Student: The target is a replicative helicase inhibitor G39P N-terminal domain-containing protein from Erysipelotrichales, or possibly one domain of it: MEKTEILEILNFMKIVYQGRKIDDSDETIATWKMMFDEYSKNEVLSSIKRLVKKSKYVPSIHEILEEAEKSFTVERMVRKDCIIIHVRFHDQLIPFKFKTKDEAMKLIEILRANPSREDIMLCHEQNTRLYAPFAEAIYINQSDRDEFEKRKRTEYFAMKLKEKERGNENGN

The starting design is a 66-residue minibinder: MKEKLAEFLYDILEFLNILKYAVLKKFPDASDKIKRKIRRFFVKKQEIVMKLLYKIDENAGGEKFN

Predicted structure:
Amino acid sequence: MEKTEILEILNFMKIVYQGRKIDDSDETIATWKMMFDEYSKNEVLSSIKRLVKKSKYVPSIHEILEEAEKSFTVERMVRKDCIIIHVRFHDQLIPFKFKTKDEAMKLIEILRANPSREDIMLCHEQNTRLYAPFAEAIYINQSDRDEFEKRKRTEYFAMKLKEKERGNENGN
Amino acid sequence: MKEKLAEFLYDILEFLNILKYAVLKKFPDASDKIKRKIRRFFVKKQEIVMKLLYKIDENAGGEKFN
């Protein structure tokens, strides 16, 4: 992020935090450039806009970074044979595919509640069946969760099978 | 024409995710900082494609939650 973009953000903060001192020294700009190196102007501005609605106090750089990392946007497209909902984080674009509008709207309602990144990744587990080859390419964090849920389901079915085996032993 | 271009751009978004995970798979021992930079590089490319999609496909749209 460039010096001019940082100055634009600091000027925005001066406007929305009226009566608060907002430092725009060269040292402050250099610190922002270092701390927000991987972030765009829009990511940082969006985070500040959300934070100003939650608190009258000027946020620290740490608070802005936390807000930017947990935040997501939702982008929808309608293709010929499916509906795709993209959930975009700072470092991921997570695709959800649905065959029907009703299924896609269920995800939209979940997303409107502002769920955590973990919860969004769990919702993605249900969607991966439609994109098995693509899902395998995405799975670096989700495969651990898929394996956990599959293990729980496998343990349940194994318990049910053992109950039937005990009944069969008695029938002998 | 615009519909075919839009479908091609959506396919590019999917391909970029596949390529990202292929690269991350080749470097499993990379630090978390390096892995974040790799993921961010691909998301930056996807952002460019998304901006093009907003200009061409009237069915594409962002909704902000929060």
């Amino acid at each position: 992020m460039e010096k001019t973009e940082i100055l634009e953000i600091l000027n925005f903060m001066k406007i929305v935090y009226q009566g608060r001192k907002i430092d725009d020294s060269d040292e402050t700009i250099a610190t922002w450039k270092m701390m927000f190196d991987e972030y765009s102007k829009n990511e940082v501005l969006s985070s500040i806009k959300r934070l100003v609605k939650k608190s009258k106090y000027v946020p620290s750089i740490h608070e802005i970074l936390e807000e930017a990392e947990k935040s997501f946007t939702v982008e929808r497209m309608v293709r010929k044979d499916c509906i795709i909902i993209h959930v975009r984080f700072h470092d991921q674009l997570i695709p959800f595919k649905f065959k029907t509008k009703d299924e896609a709207m269920k995800l939209i309602e979940i997303l409107r509640a502002n769920p955590s990144r973990e919860d969004i990744m769990l919702c993605h587990e249900q969607n991966t069946r439609l994109y098995a080859p693509f899902a395998e390419a995405i799975y670096i964090n989700q495969s651990d969760r898929d394996e956990f849920e599959k293990r729980k389901r496998t343990e349940y079915f194994a318990m049910k099978l053992k109950e039937k085996e005990r009944g069969n032993e008695n029938g002998n | 024409m615009k519909e075919k271009l839009a479908e091609f751009l959506y396919d590019i978004l999917e391909f970029l995710n596949i390529l990202k995970y292929a690269v991350l798979k080749k470097f499993p021992d990379a630090s978390d900082k390096i892995k974040r930079k790799i993921r961010r590089f691909f998301v930056k490319k996807q952002e460019i494609v998304m901006k093009l999609l907003y200009k061409i496909d009237e069915n594409a749209g962002g909704e902000k939650f929060n």

Where do they meet?

Tutor: Two binder helices lie against the target's strands and loops around Met77, Arg79 and Asp91 to Pro95, while the binder's tail pairs with the target's backbone at Val74 and Arg76. All structures and outcomes here are computed predictions about the interface, not measurements.

Student: What does the first candidate, V43L, do?

Tutor: Predicted affinity is higher. In the binder's second helix, Val43 touches target Asp91 and Gln92; the longer leucine also reaches Leu93, probably burying more nonpolar surface. This becomes the running best.

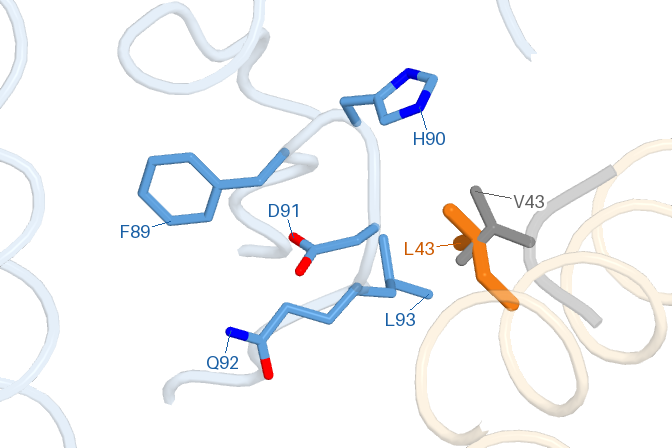
V43L beside target Asp91, Gln92 and Leu93, with the old side chain gray, the new one orange and target residues blue. Dashes in these pictures mark polar contacts in a single prediction; only those that persist from model to model count as bonds in the text.

Student: And Y10I+E47W?

Tutor: That is a large predicted loss. Binder Tyr10, in the first helix, rests on target Met77 and Arg79, and binder Glu47, in the second, forms a salt bridge with target Arg88. With both replaced, no reliable binding arrangement emerges, and either change could be responsible.

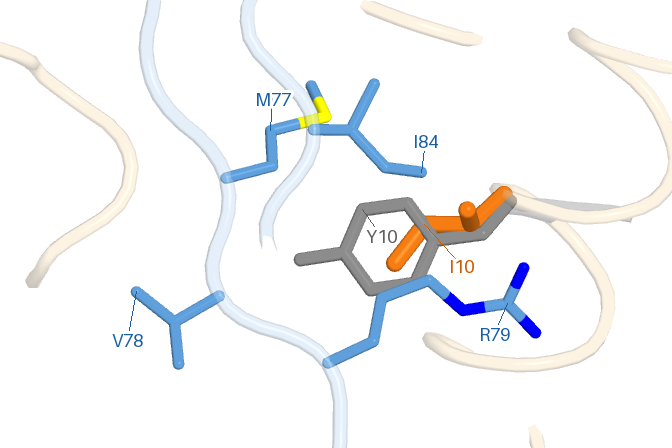
Y10I laid onto the earlier pose, near target Met77, Arg79 and Ile84.

Student: How about L13H+K64A?

Tutor: The pair is expected to hurt. In the first helix, histidine settles against target His86, which leucine only grazes, while shortening the tail's Lys64 weakens its contact with target Thr73. Placing a polar ring near target Met77 and Leu93 may also cost something.

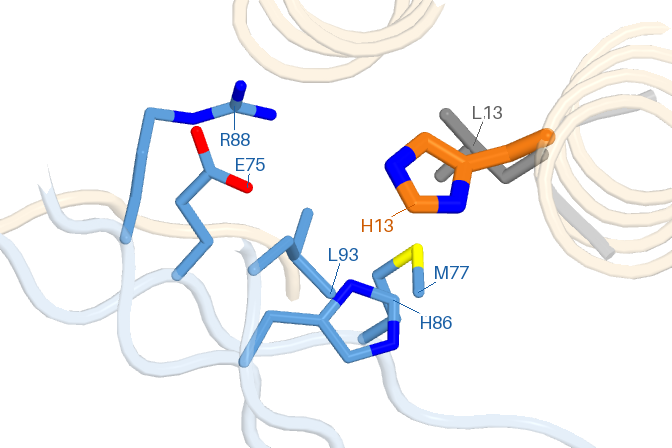
L13H near target Met77, His86 and Leu93, with the old binder laid onto the new pose.

Student: What happens with Q46M?

Tutor: Predicted affinity is much lower. Glutamine and methionine both lie against target Leu93 from the second helix, so the contacts leave the size of this drop unexplained.

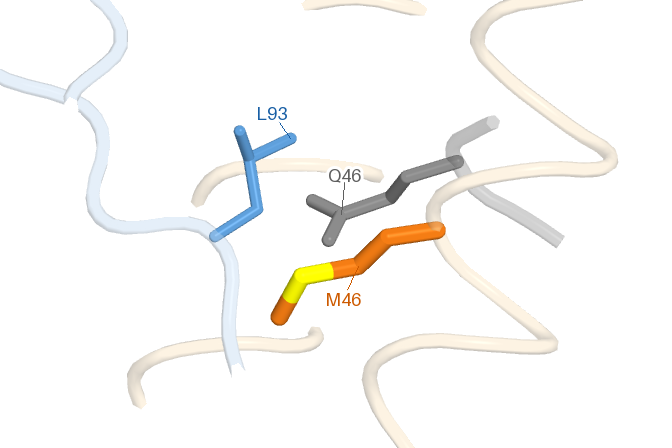
Q46M beside target Leu93.

Student: Then G61T, in the tail's strand?

Tutor: Predicted affinity is essentially unchanged. Glycine makes a backbone hydrogen bond with target Arg76, whereas threonine only brushes that residue here. Binder Asn66 gains a bond to target Phe72's backbone, perhaps compensating. The running best stays.

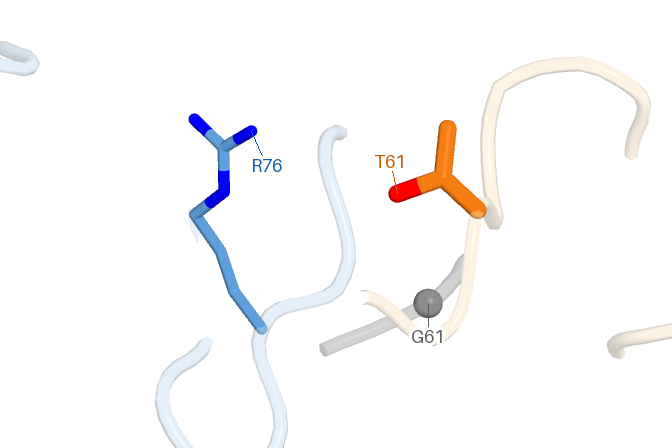
G61T beside target Arg76, with the old binder laid onto the new pose.

Student: What about N17H+G61T?

Tutor: Together they are predicted to stabilize the complex, and both carry forward. In the first helix, histidine keeps asparagine's contact with target Pro95, and its ring also meets target His124 and hydrogen-bonds to it. Thr61 still just skims target Arg76 and is neutral alone, so binder His17 is the likely source.

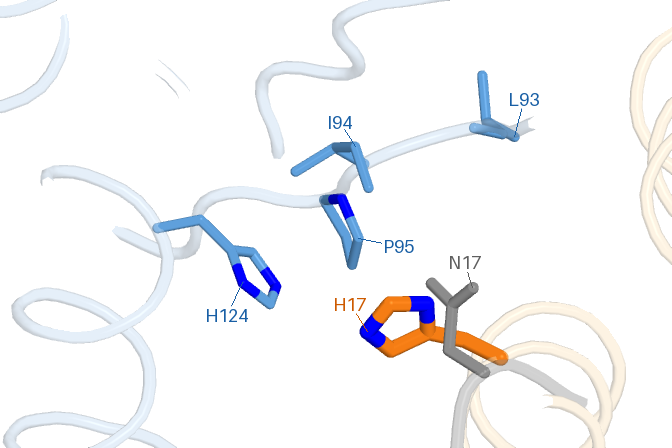
N17H beside target Pro95 and His124.

Student: How does R39Q+E47L fare?

Tutor: It gives a predicted loss. Two salt bridges from the second helix disappear: binder Arg39 to target Asp91, and binder Glu47 to target Arg88. Glutamine still touches target Gln92 and leucine touches Arg88, but neutral contact apparently cannot replace both charge pairs.

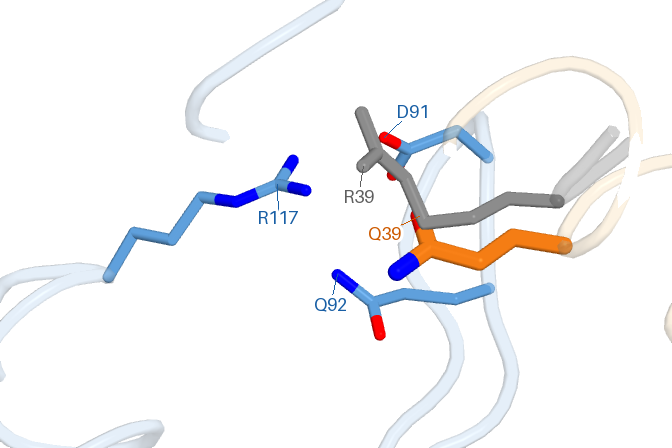
R39Q near target Asp91, Gln92 and Arg117.

Student: And R39Y+A60W?

Tutor: These are expected to hurt badly. Tyrosine touches target Gln92 but gives up the Asp91 bridge. In the binder's strand, tryptophan covers target Glu75 and Met77, where alanine hardly reaches. The lost charge, the added bulk or both may be to blame.

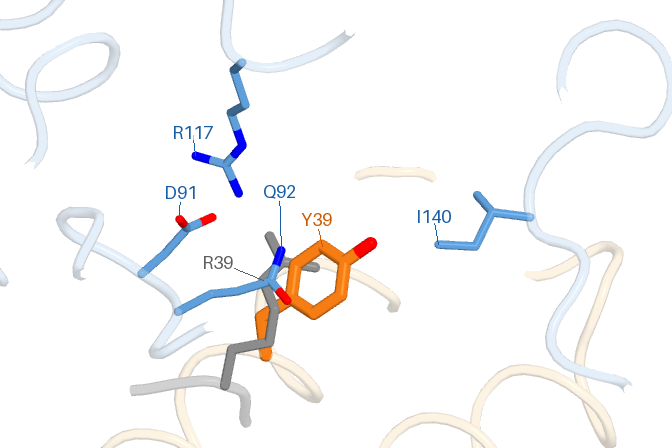
R39Y near target Asp91, Gln92 and Arg117.

Student: What does L43F do?

Tutor: Predicted affinity is lower. Phenylalanine keeps leucine's partners and adds target Arg88 and His90, but binder Arg36 loses contact with target Asp91, and binder Arg39 with target Gln92. The ring may crowd its neighbors.

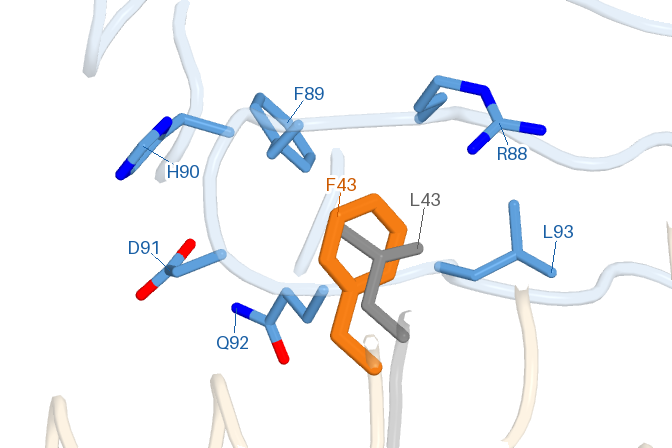
L43F among target Arg88, His90, Asp91, Gln92 and Leu93.

Student: Does R36K matter?

Tutor: It makes no real predicted difference. From the second helix, lysine preserves arginine's salt bridge with target Glu69 and contact with Asp91, adding a hydrogen bond to target Tyr39. Either positive side chain seems adequate, and the running best keeps arginine.

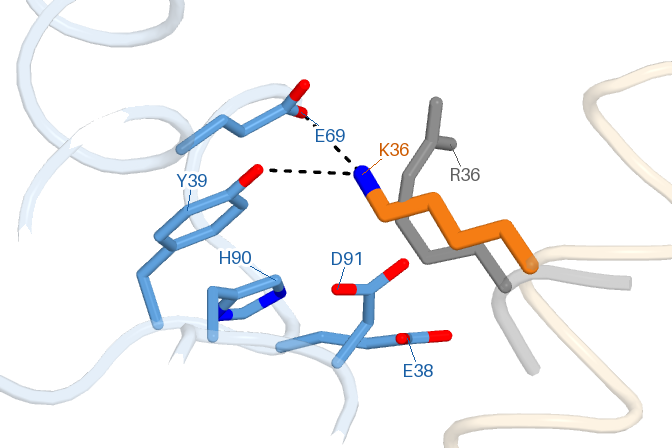
R36K near target Tyr39, Glu69 and Asp91.

Student: What about A60V+E63I?

Tutor: That is a predicted gain, making it the running best. Valine sits against target Met77 more fully than alanine. In the tail, glutamate makes only glancing contact, whereas isoleucine nestles against target Val74, Arg76 and Ile108, with a backbone hydrogen bond to Val74. Both branched, nonpolar side chains plausibly suit this strand edge, though their shares cannot be separated.

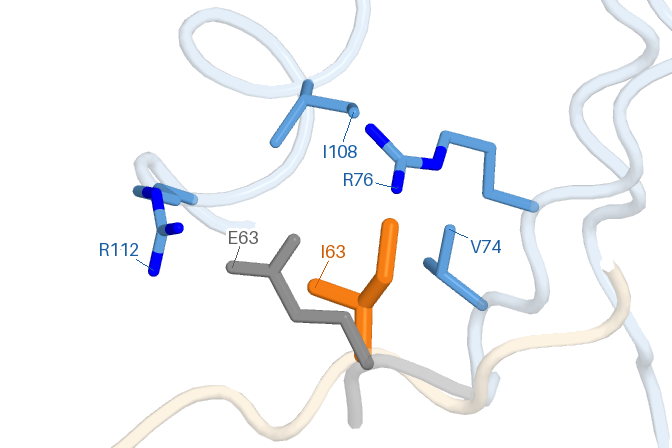
E63I near target Val74, Arg76 and Ile108.

Student: And E3S+L43M?

Tutor: They are predicted to destabilize the complex. Binder position 3, in the first helix, has no lasting target contact either way. Methionine keeps leucine's partners and adds target Arg88, so the contacts offer no clear cause.

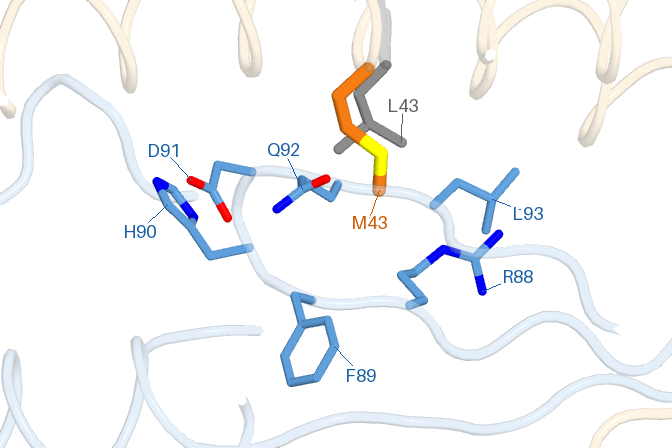
L43M among target Arg88, Asp91, Gln92 and Leu93.

Student: How does G62H do?

Tutor: Predicted affinity stays about level, so it is not kept. Glycine in the binder's strand scarcely meets the target, while histidine touches target Thr73 and hydrogen-bonds with Val74 and Glu75. Those bonds may merely replace ones made with water.

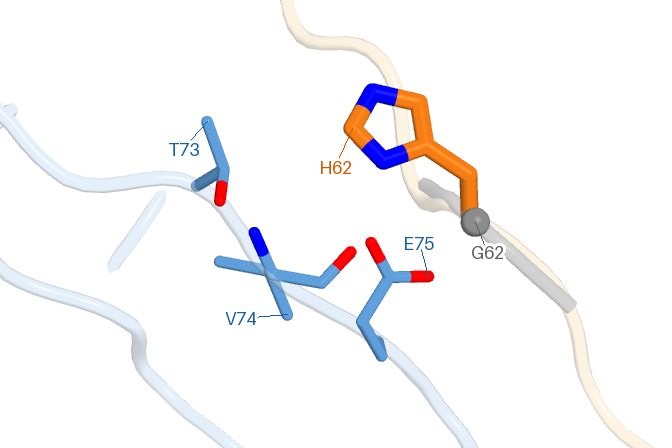
G62H beside target Thr73, Val74 and Glu75.

Student: What happens with L43V+I63E?

Tutor: Predicted affinity is far lower with these two starting residues restored. Valine loses contact with target Asp91. Glutamate gains a salt bridge with target Arg112 but abandons isoleucine's backbone bond and its fit against target Val74, Arg76 and Ile108. Nonpolar packing seems worth more than that bridge, although both changes may contribute.

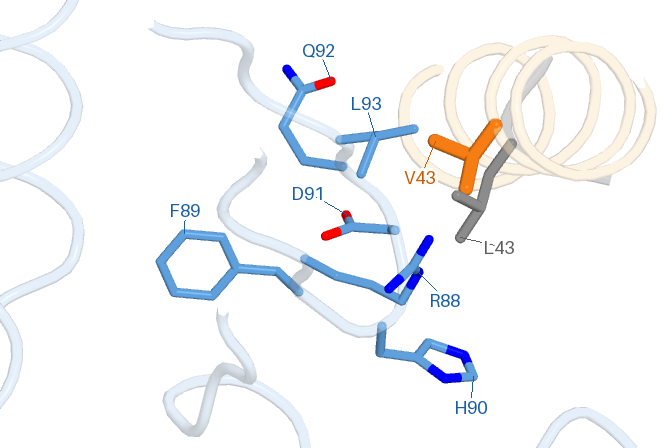
L43V near target Asp91, Gln92 and Leu93.

Student: What about E7M+R40H?

Tutor: The result is a large predicted loss. In the first helix, methionine gives up Glu7's salt bridge with target Arg79, and binder Asp11 loses its bridge there too. In the second, histidine still touches target Glu38, His90 and Asp91, but lacks Arg40's bridge to Glu38 and its bonds to the target's backbone. Losing charge pairs at two sites is a plausible cause.

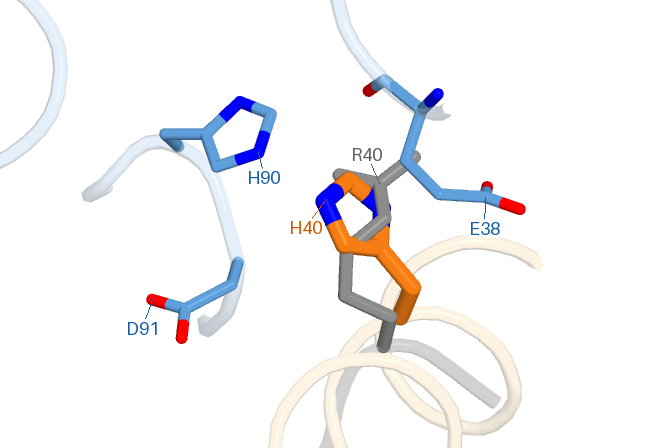
R40H near target Glu38, His90 and Asp91.

Student: And Q46L?

Tutor: It is predicted to destabilize the complex greatly. Glutamine's contact with target Leu93 disappears, leucine finds no consistent partner, and the binder sits differently. Since methionine also fares poorly here, the polar amide may matter, though the contacts don't show how.

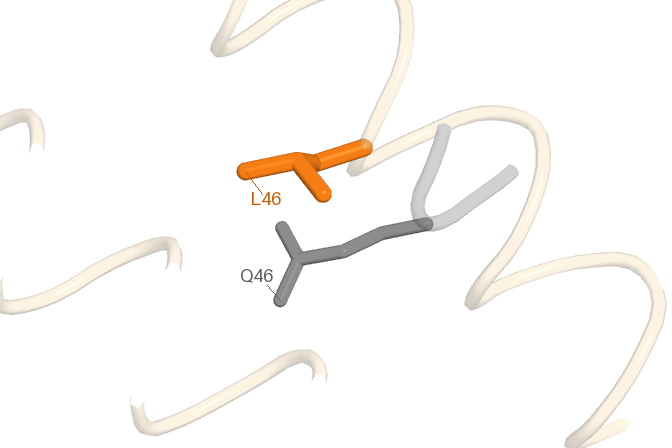
Q46L, with the old binder laid onto the new pose and no target residue near enough to draw.

Student: What does L43M do alone?

Tutor: It is expected to hurt. Methionine reaches target Arg88 but loses Leu93, and binder Arg36 slips off target Asp91. This suggests methionine also accounts for the loss in E3S+L43M, perhaps because its flexible chain fits less snugly than leucine.

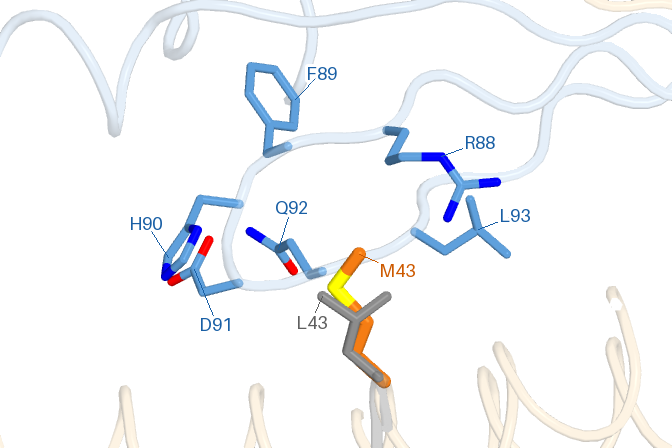
L43M near target Arg88, Asp91, Gln92 and Leu93.

Student: Which design is best overall?

Tutor: The one carrying N17H+V43L+A60V+G61T+E63I, with a confidently modelled interface and much higher predicted affinity than the start: MKEKLAEFLYDILEFLHILKYAVLKKFPDASDKIKRKIRRFFLKKQEIVMKLLYKIDENVTGIKFN

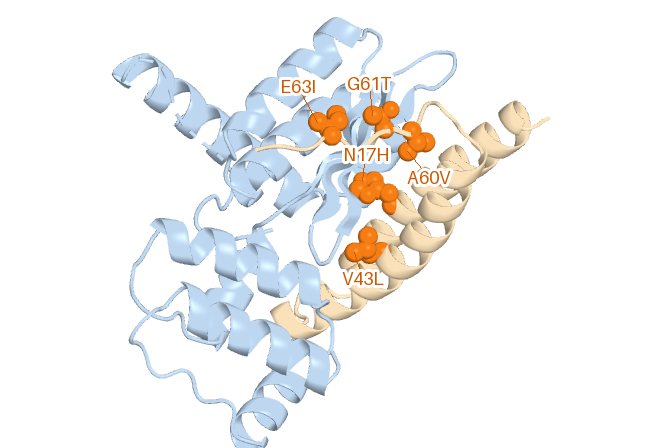
The final complex, with the target pale blue, the binder pale orange and side chains that differ from the start as orange spheres.

Student: So what does this target want from a binder?

Tutor: The predictions favor medium-sized nonpolar side chains: Leu43 against target Asp91 to Leu93, and, as a pair, Val60 on target Met77 and Ile63 by target Val74 and Ile108. They also favor binder His17 bonding to target His124, and keeping binder Gln46 beside target Leu93.

Charge pairs appear worth preserving, although the evidence comes from combined changes: binder Glu7 and Asp11 with target Arg79, binder Arg39 with target Asp91, binder Arg40 with target Glu38, and binder Glu47 with target Arg88. The same caveat applies to keeping binder Tyr10. Binder positions 36, 61 and 62 tolerate the alternatives tried.

The predictions argue against valine, phenylalanine or methionine at binder position 43, methionine or leucine at 46, and adding bulk simply to touch more of the target.